The target is a YlbF family regulator from Tissierellia.

Target sequence: MNIYNSILTFSNDFKNCDEVKEFKKLKKKIDENPENKKIIDDFHKKLYDYQIAKQNGEDVAEKEKQLNELNSILMSNSEISEFMAAEVRISTIMNDIVKMLEETIAE

Starting nanobody sequence: QLQLVESGGGLVQAGGSMRLSCAASGSDIDFYSGWHRQAPGKQRELVAAILFVVTIYDDSVKGRFTISRDNTKNTVYLQMNSLKVEDTAVYYCARQLFPGDYRSYWGQGTQVTVSS

The two are predicted to dock like this:
């Protein structure tokens, strides 16, 4: 079996699936709205910084507070919440792919 | 290493309720948490997921199941109401710590059996 042919087929199917198409559409809307893009980028950066600080054993209480303060901002803006829902759908697909491959190698 | 432990499964009558828990070692705010299930002879399917405060549900469970998160206990819950025989499956939790990093962590699964 030539695995690279299967990789190319999957890559094309993934590019054309509803979840990726919706993600790209919503990401374009975010990128065209500087205020919303800033909110999303800030959320991602704060989450990343939180996780790094926690792995380094730093006090994360203030970072946790800042993340929790984003709840209402993220939920009150439909463009942002729709984009995050699209992110969830991509994460679901990718986590399932990784799990299936890990199970295959372990068996 | 992050370890995930599902609990709360068991036997329940159709129409009943059950709450599943997914606890992780340490206290983390993660990017993504999800509940998946696999019935005998079927593929694993998403049940519900939460990305920070944004939730999604499979259509078959909307209105009956609720995903929620308690960051103080580093625990994600799945409240399952109005259970049907079709909900019978092994339920797995999964978590992702960073956006774009799909090396997700999965639990061992907990059996939910709904009897008529």
């Amino acid at each position: 079996m030539n695995i690279y042919n299967s990789i190319l087929t999957f890559s094309n199917d993934f590019k054309n699936c509803d979840e990726v198409k919706e993600f790209k559409k919503l990401k374009k809307k975010i990128d065209e709205n500087p205020e919303n893009k800033k909110i999303i980028d800030d959320f991602h950066k704060k989450l990343y910084d939180y996780q790094i600080a926690k792995q380094n054993g730093e006090d994360v209480a203030e970072k946790e507070k800042q993340l929790n303060e984003l709840n209402s901002i993220l939920m009150s803006n439909s463009e942002i919440s729709e984009f995050m829902a699209a992110e969830v759908r991509i994460s679901t697909i990718m986590n399932d792919i990784v799990k299936m491959l890990e199970e295959t190698i372990a068996e | 290493q992050l370890q995930l432990v599902e609990s709360g499964g068991g036997l329940v009558q159709a129409g009943g309720s059950m709450r599943l828990s997914c606890a992780a070692s340490g206290s983390d705010i993660d990017f993504y948490s999800g509940w998946h299930r696999q019935a005998p002879g079927k593929q694993r399917e998403l049940v519900a997921a939460i990305l920070f405060v944004v939730t999604i549900y499979d259509d078959s469970v909307k209105g009956r199941f609720t995903i929620s998160r308690d960051n103080t206990k580093n625990t994600v819950y799945l409240q399952m109401n109005s259970l049907k025989v079709e909900d019978t499956a092994v339920y797995y939790c999964a978590r992702q710590l960073f956006p774009g990093d799909y090396r997700s962590y999965w639990g061992q699964g907990t059996q939910v059996t709904v009897s008529s």

All structures and binding outcomes here are computed predictions, and none has been measured.

## Candidate 1: F98Q and Y102E

On this prediction, F98Q with Y102E would make binding much weaker than in the starting design, which remains the baseline. In the binder's CDR3, F98 rests against target Y48, Q51 and Q55, while Y102 covers target S91 and M94. The variant cannot be placed reliably, so its new contacts are unknown. Trading aromatic rings for polar side chains probably removes useful packing, but neither change can be singled out.

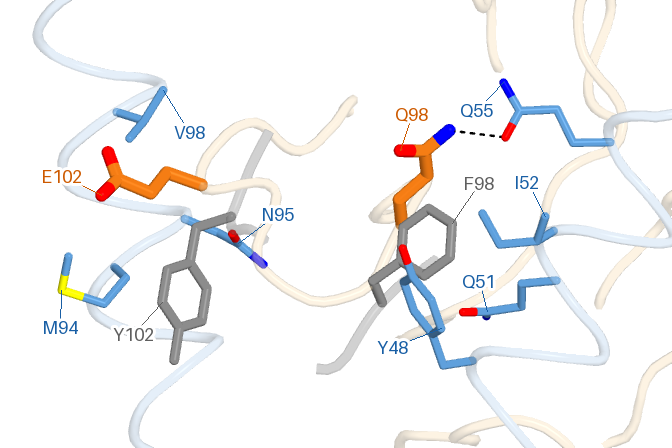
F98Q and Y102E are shown with old side chains in gray, new ones in orange and target residues, including Y48, Q51, Q55 and M94, in blue. Only one of the repeated predictions is pictured each time, with dashes for its possible hydrogen bonds; some don't hold up in repeat predictions, and the text doesn't count them.

## Candidate 2: Q96L

Against the baseline, Q96L sharply lowers predicted affinity. The binder's Q96, in CDR3, hydrogen bonds to target S91 and N95. Leucine is similar in size but has no side-chain donor or acceptor, which may explain why no dependable complex emerges.

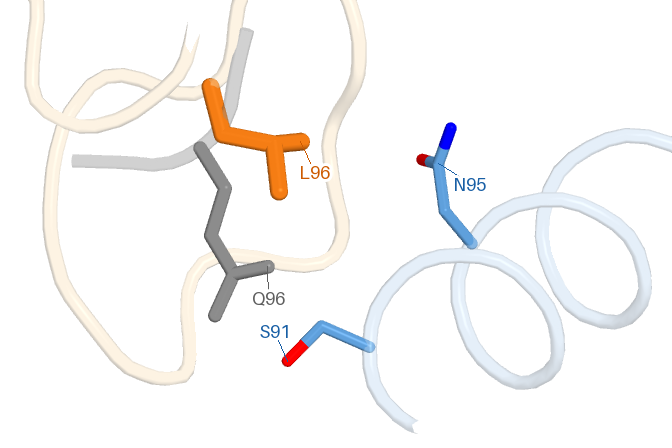
Q96L is shown beside target S91 and N95.

## Candidate 3: F31G and L51V

The F31G and L51V double mutant is expected to bind far less avidly than the baseline. The binder's F31 in CDR1 meets target L47 and E87, and its L51 in CDR2 meets target F43, M84, E87 and V88. The variant's position is uncertain. Glycine removes a ring and may loosen the loop, while valine shortens a hydrophobic side chain, and either could contribute.

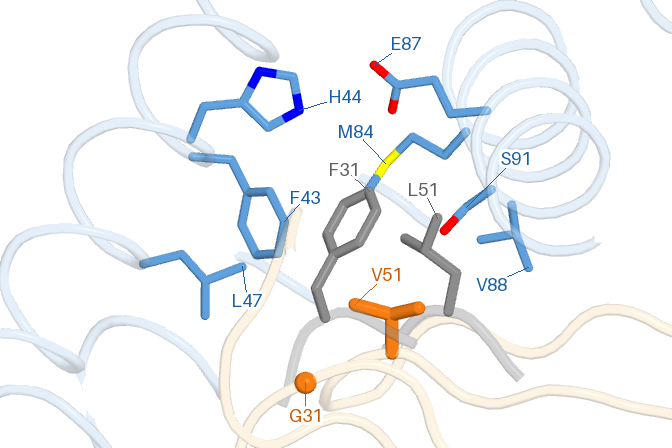
F31G and L51V appear with target F43, L47, M84, E87 and V88.

## Candidate 4: I29F and Y102L

The variant with I29F and Y102L is modelled as a severely compromised binder. In the baseline, I29 of CDR1 lies against target Y50, E64 and L67, with a backbone hydrogen bond to target Q51, and binder Y102 covers target S91 and M94. With no trustworthy placement for the variant, a poor fit at 29 cannot be told apart from the loss of the ring at 102.

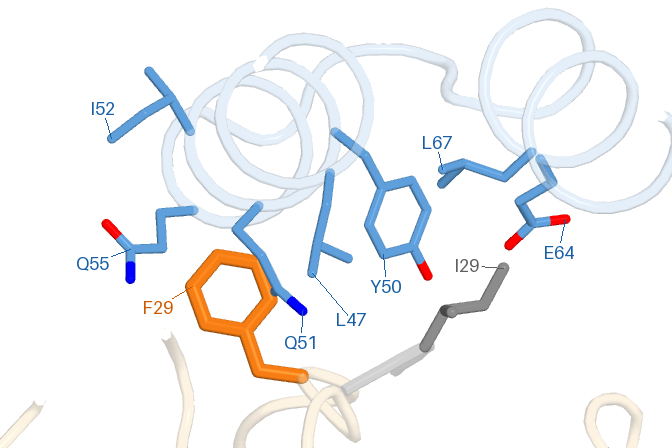
I29F is laid onto the earlier design's pose, near target Y50, Q51, E64 and L67.

## Candidate 5: V53L

V53L is predicted to make binding much weaker. The binder's V53, in CDR2, fits against target N71 and M75, and the leucine variant has no reliable bound arrangement. Both side chains are hydrophobic, so shape is the likely cause: leucine reaches farther and may crowd the target helix.

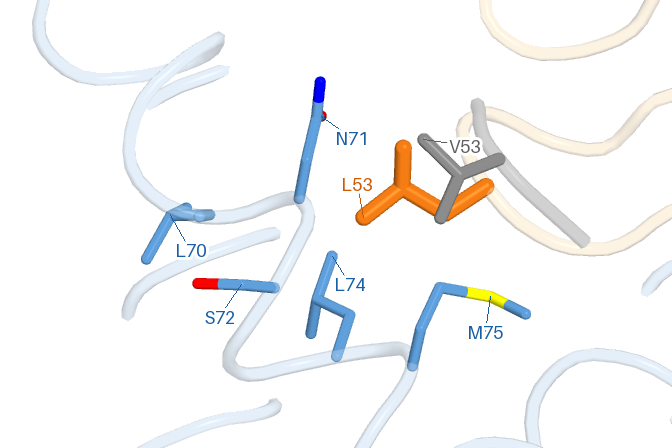
V53L is laid onto the earlier design's pose, near target N71, L74 and M75.

## Candidate 6: F31H

Relative to the baseline, F31H lowers computed affinity. The binder's phenylalanine contacts target L47 and E87, while the histidine's contacts cannot be established. Histidine keeps a ring but is smaller and more polar, so the result suggests that this site favors a nonpolar face.

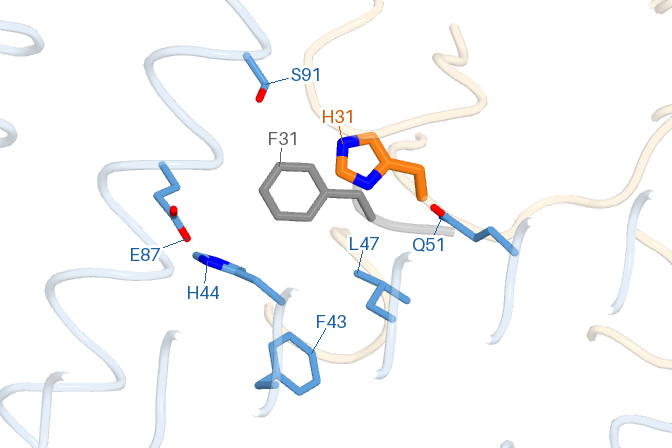
F31H is shown among target F43, H44, L47 and E87.

## Candidate 7: I56V

The I56V mutant is expected to bind more avidly than the baseline. The binder's I56, in CDR2, sits against target V88 and R89. Valine keeps those contacts and adds target A85, perhaps because the shorter side chain lets the strand settle closer to the helix. I56V is carried forward into the baseline.

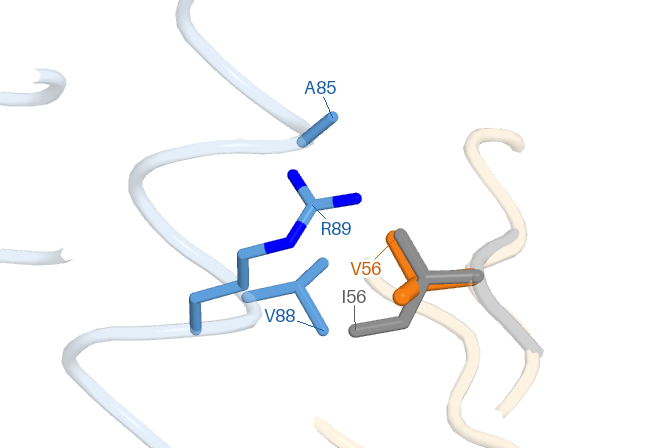
I56V appears beside target A85, V88 and R89.

## Candidate 8: V54A

Variant V54A is modelled as a compromised binder and is set aside. The binder's V54, in CDR2, spans target S81, M84 and A85, whereas alanine reaches only M84. Lost packing is a plausible cause, although CDR1 contacts also shift. Binder S27 loses a hydrogen bond to target Q51, and binder D28 exchanges its salt bridge with target K54 for simple contact while escaping the like charge of target E64.

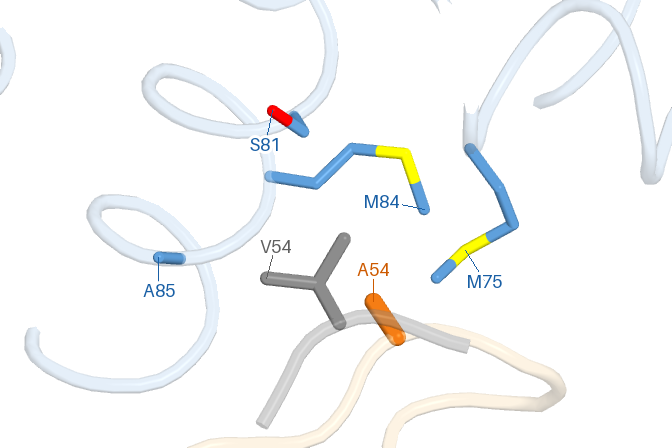
V54A is shown with target M75, S81, M84 and A85.

## Candidate 9: S104A

On this prediction, S104A would make binding stronger. The binder's S104, in CDR3, both touches and hydrogen bonds to target N95. Alanine keeps the contact and bonds to N95 through the backbone. The hydroxyl therefore seems dispensable, and removing it may reduce the cost of shedding water at a close contact. S104A joins I56V in the baseline.

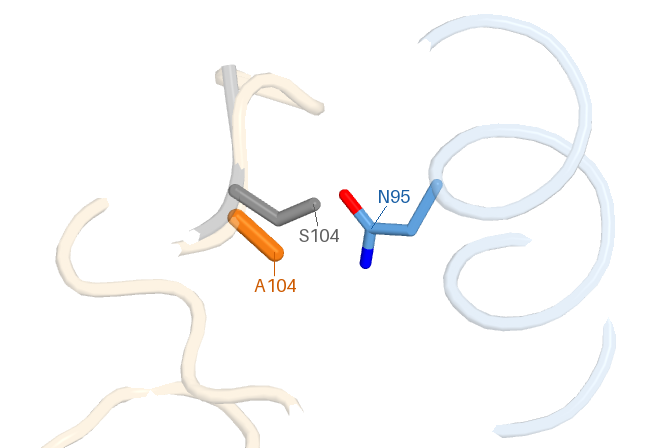
S104A appears next to target N95.

## Candidate 10: L51A

L51A keeps predicted affinity near the baseline and is not adopted here. The binder's L51 now contacts target F43, E87 and V88, while alanine only grazes target M84 and V88. Other binder residues may compensate: F31 gains target E87, V53 gains target L74 and F98 gains target L47. Some contacts also disappear, including the salt bridge from binder R44 to target D96.

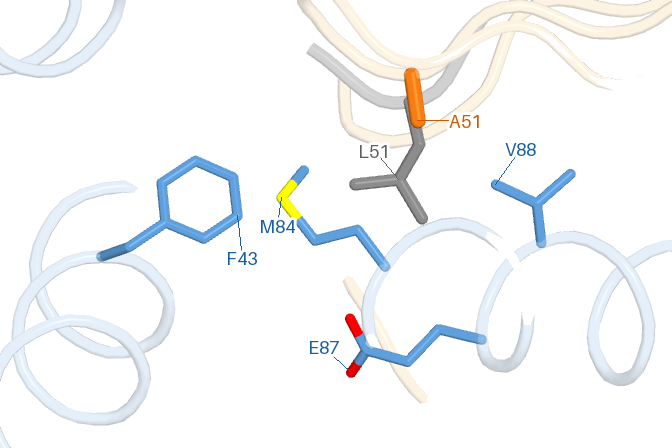
L51A is shown with target F43, M84, E87 and V88.

## Candidate 11: D28T

The D28T mutant is expected to bind about as well as the baseline. In the current model, D28 of the binder's CDR1 only brushes target Y50, Q51 and K54. Threonine hydrogen bonds to Q51 and leans against K54, but these added contacts bring no clear benefit, so aspartate stays.

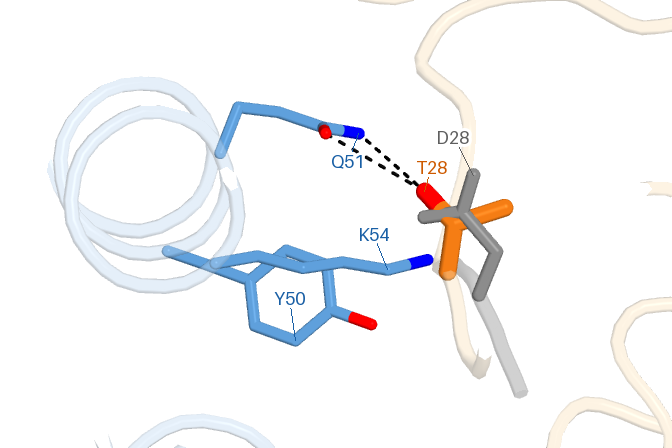
D28T appears beside target Y50, Q51 and K54.

## Candidate 12: L51F and Y102L

The variant with L51F and Y102L is predicted to be a far poorer binder. It cannot be positioned with confidence, leaving unclear what replaces binder L51's contacts with target F43, E87 and V88, or binder Y102's with target S91 and M94. Crowding at 51 is possible. Every candidate lacking Y102 fares badly, which suggests that the ring matters, but each also carries another change.

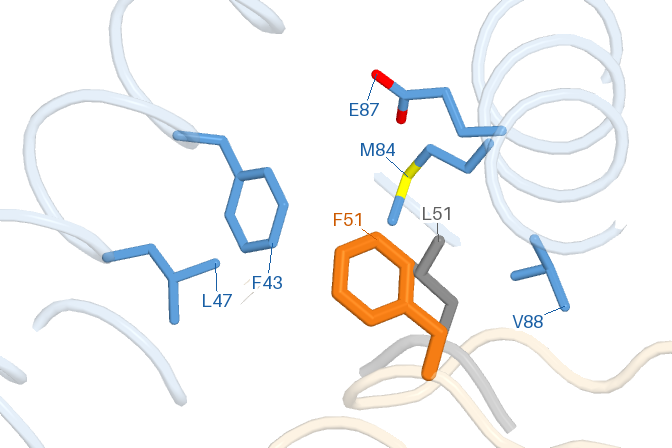
L51F is shown among target F43, L47, M84, E87 and V88.

## Candidate 13: F98L

By this calculation, F98L would make little difference to binding. The binder's F98 lies along target Y48, Q51, I52 and Q55. Leucine keeps Y48 and Q51 and takes over target L47 from binder P99, with some packing gained elsewhere. A sizeable hydrophobic side chain seems sufficient here, aromatic or not. The baseline retains F98.

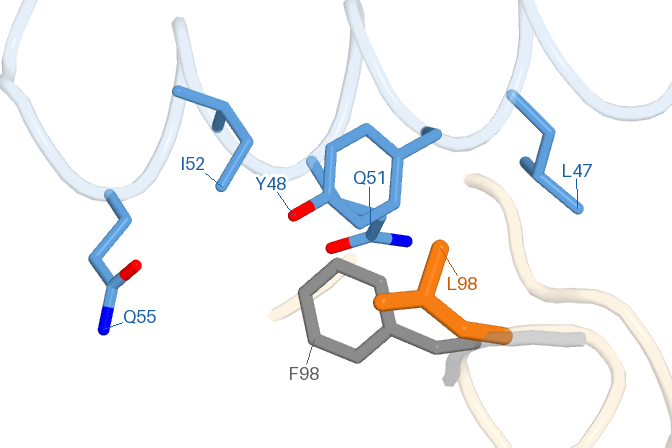
F98L appears with target L47, Y48, Q51, I52 and Q55.

## Candidate 14: A104L

Compared with the baseline, A104L greatly lowers predicted affinity. The binder's A104 sits against target N95 with a backbone hydrogen bond, and the leucine variant yields no credible complex. Since serine is accommodated and alanine is preferred, the likely limit is space: a bulky side chain could prevent that close approach.

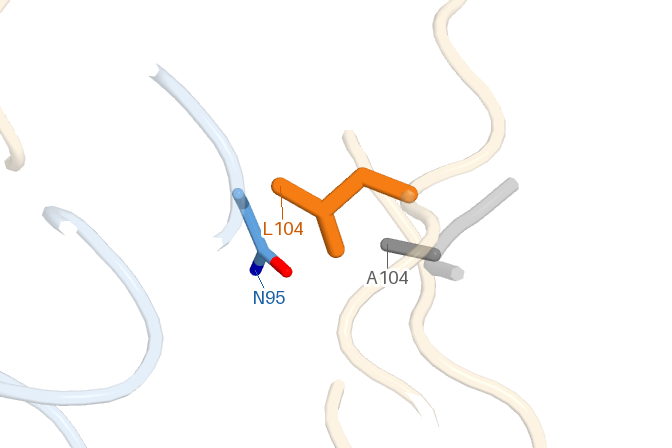
A104L is shown next to target N95.

## Candidate 15: L97P

Variant L97P is modelled as roughly equivalent to the baseline. Leucine and proline both touch target Q51 from the binder's CDR3. The loop apparently tolerates proline's restricted backbone without profiting from it, and L97 stays.

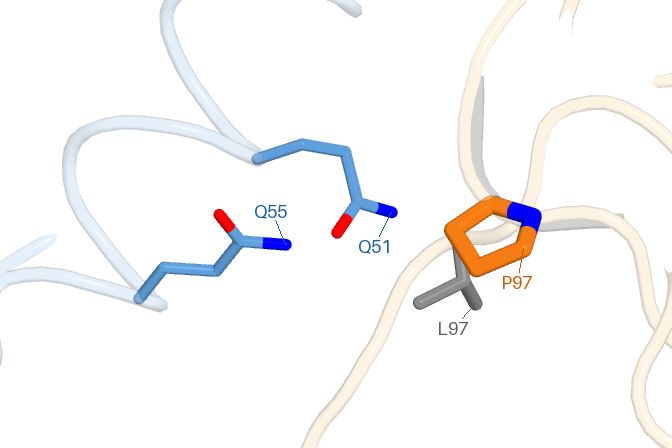
L97P appears beside target Q51 and Q55.

## Candidate 16: I29W and Y32M

On this prediction, I29W with Y32M would leave binding about the same, and neither CDR1 change is kept. At binder position 29, tryptophan retains contact with target Y50 and the backbone bond to target Q51, but trades target E64 and a backbone bond to Y50 for target L67 and N68. At 32, methionine covers target V88, S91 and T92 as tyrosine does, without the hydrogen bond to T92. Binder Q96 and A104 also lose bonds, to target S91 and N95 respectively, so new packing may be offsetting polar losses.

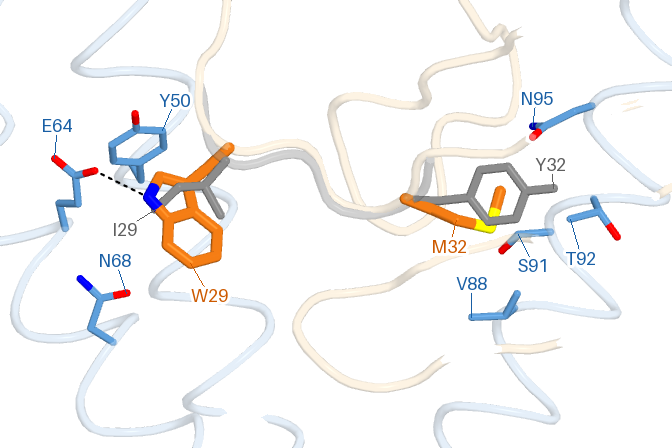
I29W and Y32M are shown with target Y50, E64, N68, V88, S91 and T92.

## Candidate 17: V54I and Q96R

Together, V54I and Q96R take computed affinity far below the baseline. At binder position 54, isoleucine keeps target M84 but loses S81 and A85. At 96, arginine keeps the hydrogen bond to target S91 but loses that to N95. Binder I29 also sheds contacts, and binder R44 approaches the like charge of target K99, although binder R103 gains a salt bridge with target E102. Either larger side chain could be disturbing the fit.

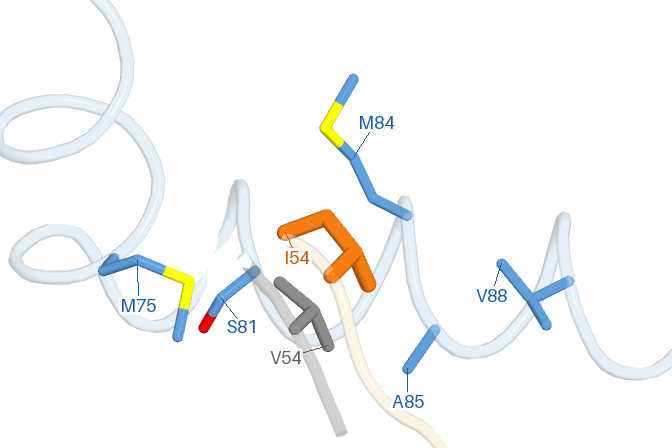
V54I appears among target M75, S81, M84, A85 and V88.

## Candidate 18: L51A and F52P

The L51A and F52P double mutant is expected to bind more avidly than the baseline. In the binder's CDR2, position 51 goes from contacting target F43, E87 and V88 to skimming V88, and position 52 keeps target F43 while giving up L67, N71 and L74. Among other shifts, binder F31 gains target E87 and V88, and binder Y32 moves its hydrogen bond from target T92 to N95.

The reduced local contact does not explain the gain, though proline may hold the loop in a favorable shape. L51A alone is neutral, which points to F52P or to the combination. Both changes enter the baseline.

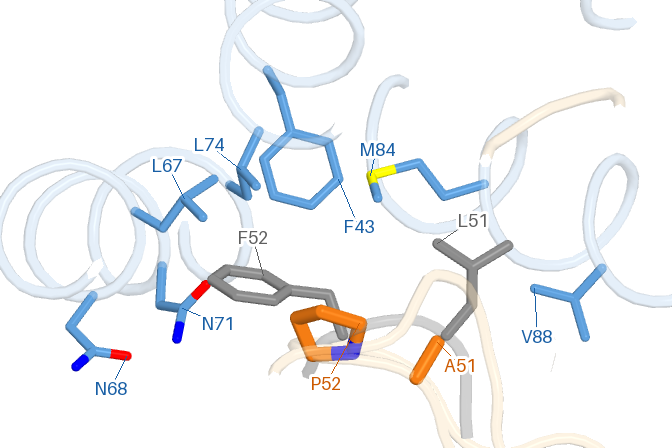
L51A and F52P are shown with target F43, L67, N71, L74 and V88.

## Candidate 19: L97F

Variant L97F is predicted to be about equivalent to the baseline and is not kept. Like leucine, phenylalanine at this CDR3 position contacts target Q51, and elsewhere binder V56 regains target V88. Together with the proline result, this suggests that side-chain shape matters little here.

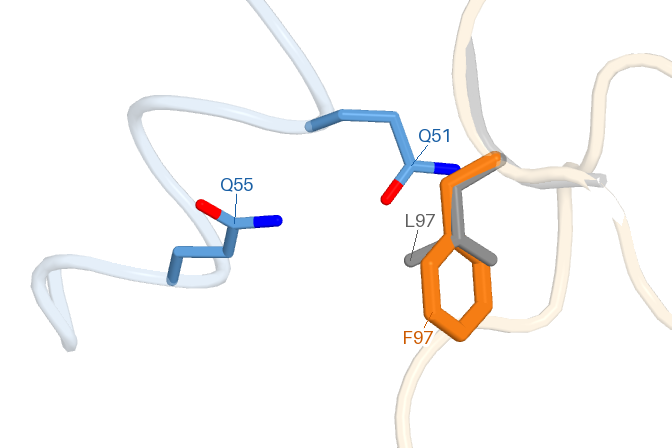
L97F appears beside target Q51 and Q55.

## The resulting design

The best design is candidate 18, which carries L51A, F52P, I56V and S104A. It is predicted to bind far better than the start, with a confidently modelled interface.

Final sequence: QLQLVESGGGLVQAGGSMRLSCAASGSDIDFYSGWHRQAPGKQRELVAAIAPVVTVYDDSVKGRFTISRDNTKNTVYLQMNSLKVEDTAVYYCARQLFPGDYRAYWGQGTQVTVSS

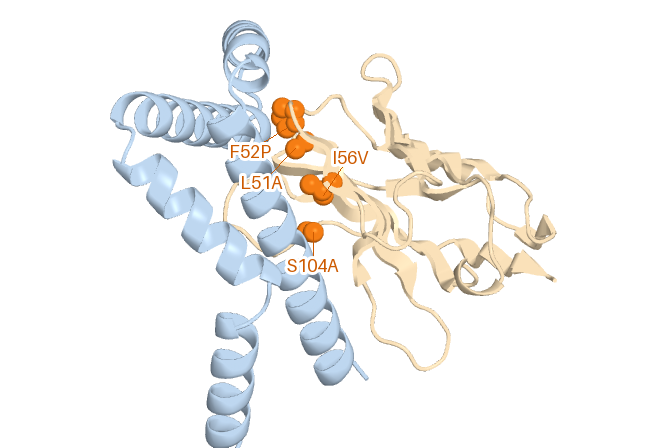
The whole final complex shows the target in pale blue and the binder in pale orange, with side chains that differ from the start as orange spheres.

## What this target wants from a binder

The predictions favor compact CDR2 side chains against the target's helices. Binder V53 meets target N71, L74 and M75, binder V54 meets target S81, M84 and A85, and binder V56 meets target A85 and R89. Alanine at 51 paired with proline at 52 also suits this surface.

Larger hydrophobic groups are favored in the other loops: binder F31 against target L47, E87 and V88, phenylalanine or leucine at 98 against target Y48 and Q51, and probably Y102 against target S91 and M94. Target N95 appears to be a polar anchor, hydrogen bonding with binder Y32, Q96 and, through the backbone, A104. Binder D28, R44 and R103 add salt bridges to target K54, E103 and E102 respectively, though none is shown to be essential. Binder positions 28 and 97 tolerate the changes tried, as do 29 and 32 in the tryptophan and methionine pairing.

The predictions argue against leucine at binder positions 53, 96 or 104, histidine at 31 and alanine at 54, and less directly against replacing Y102. Overall, they favor matching each side chain's size and polarity to its site over adding bulk or contacts.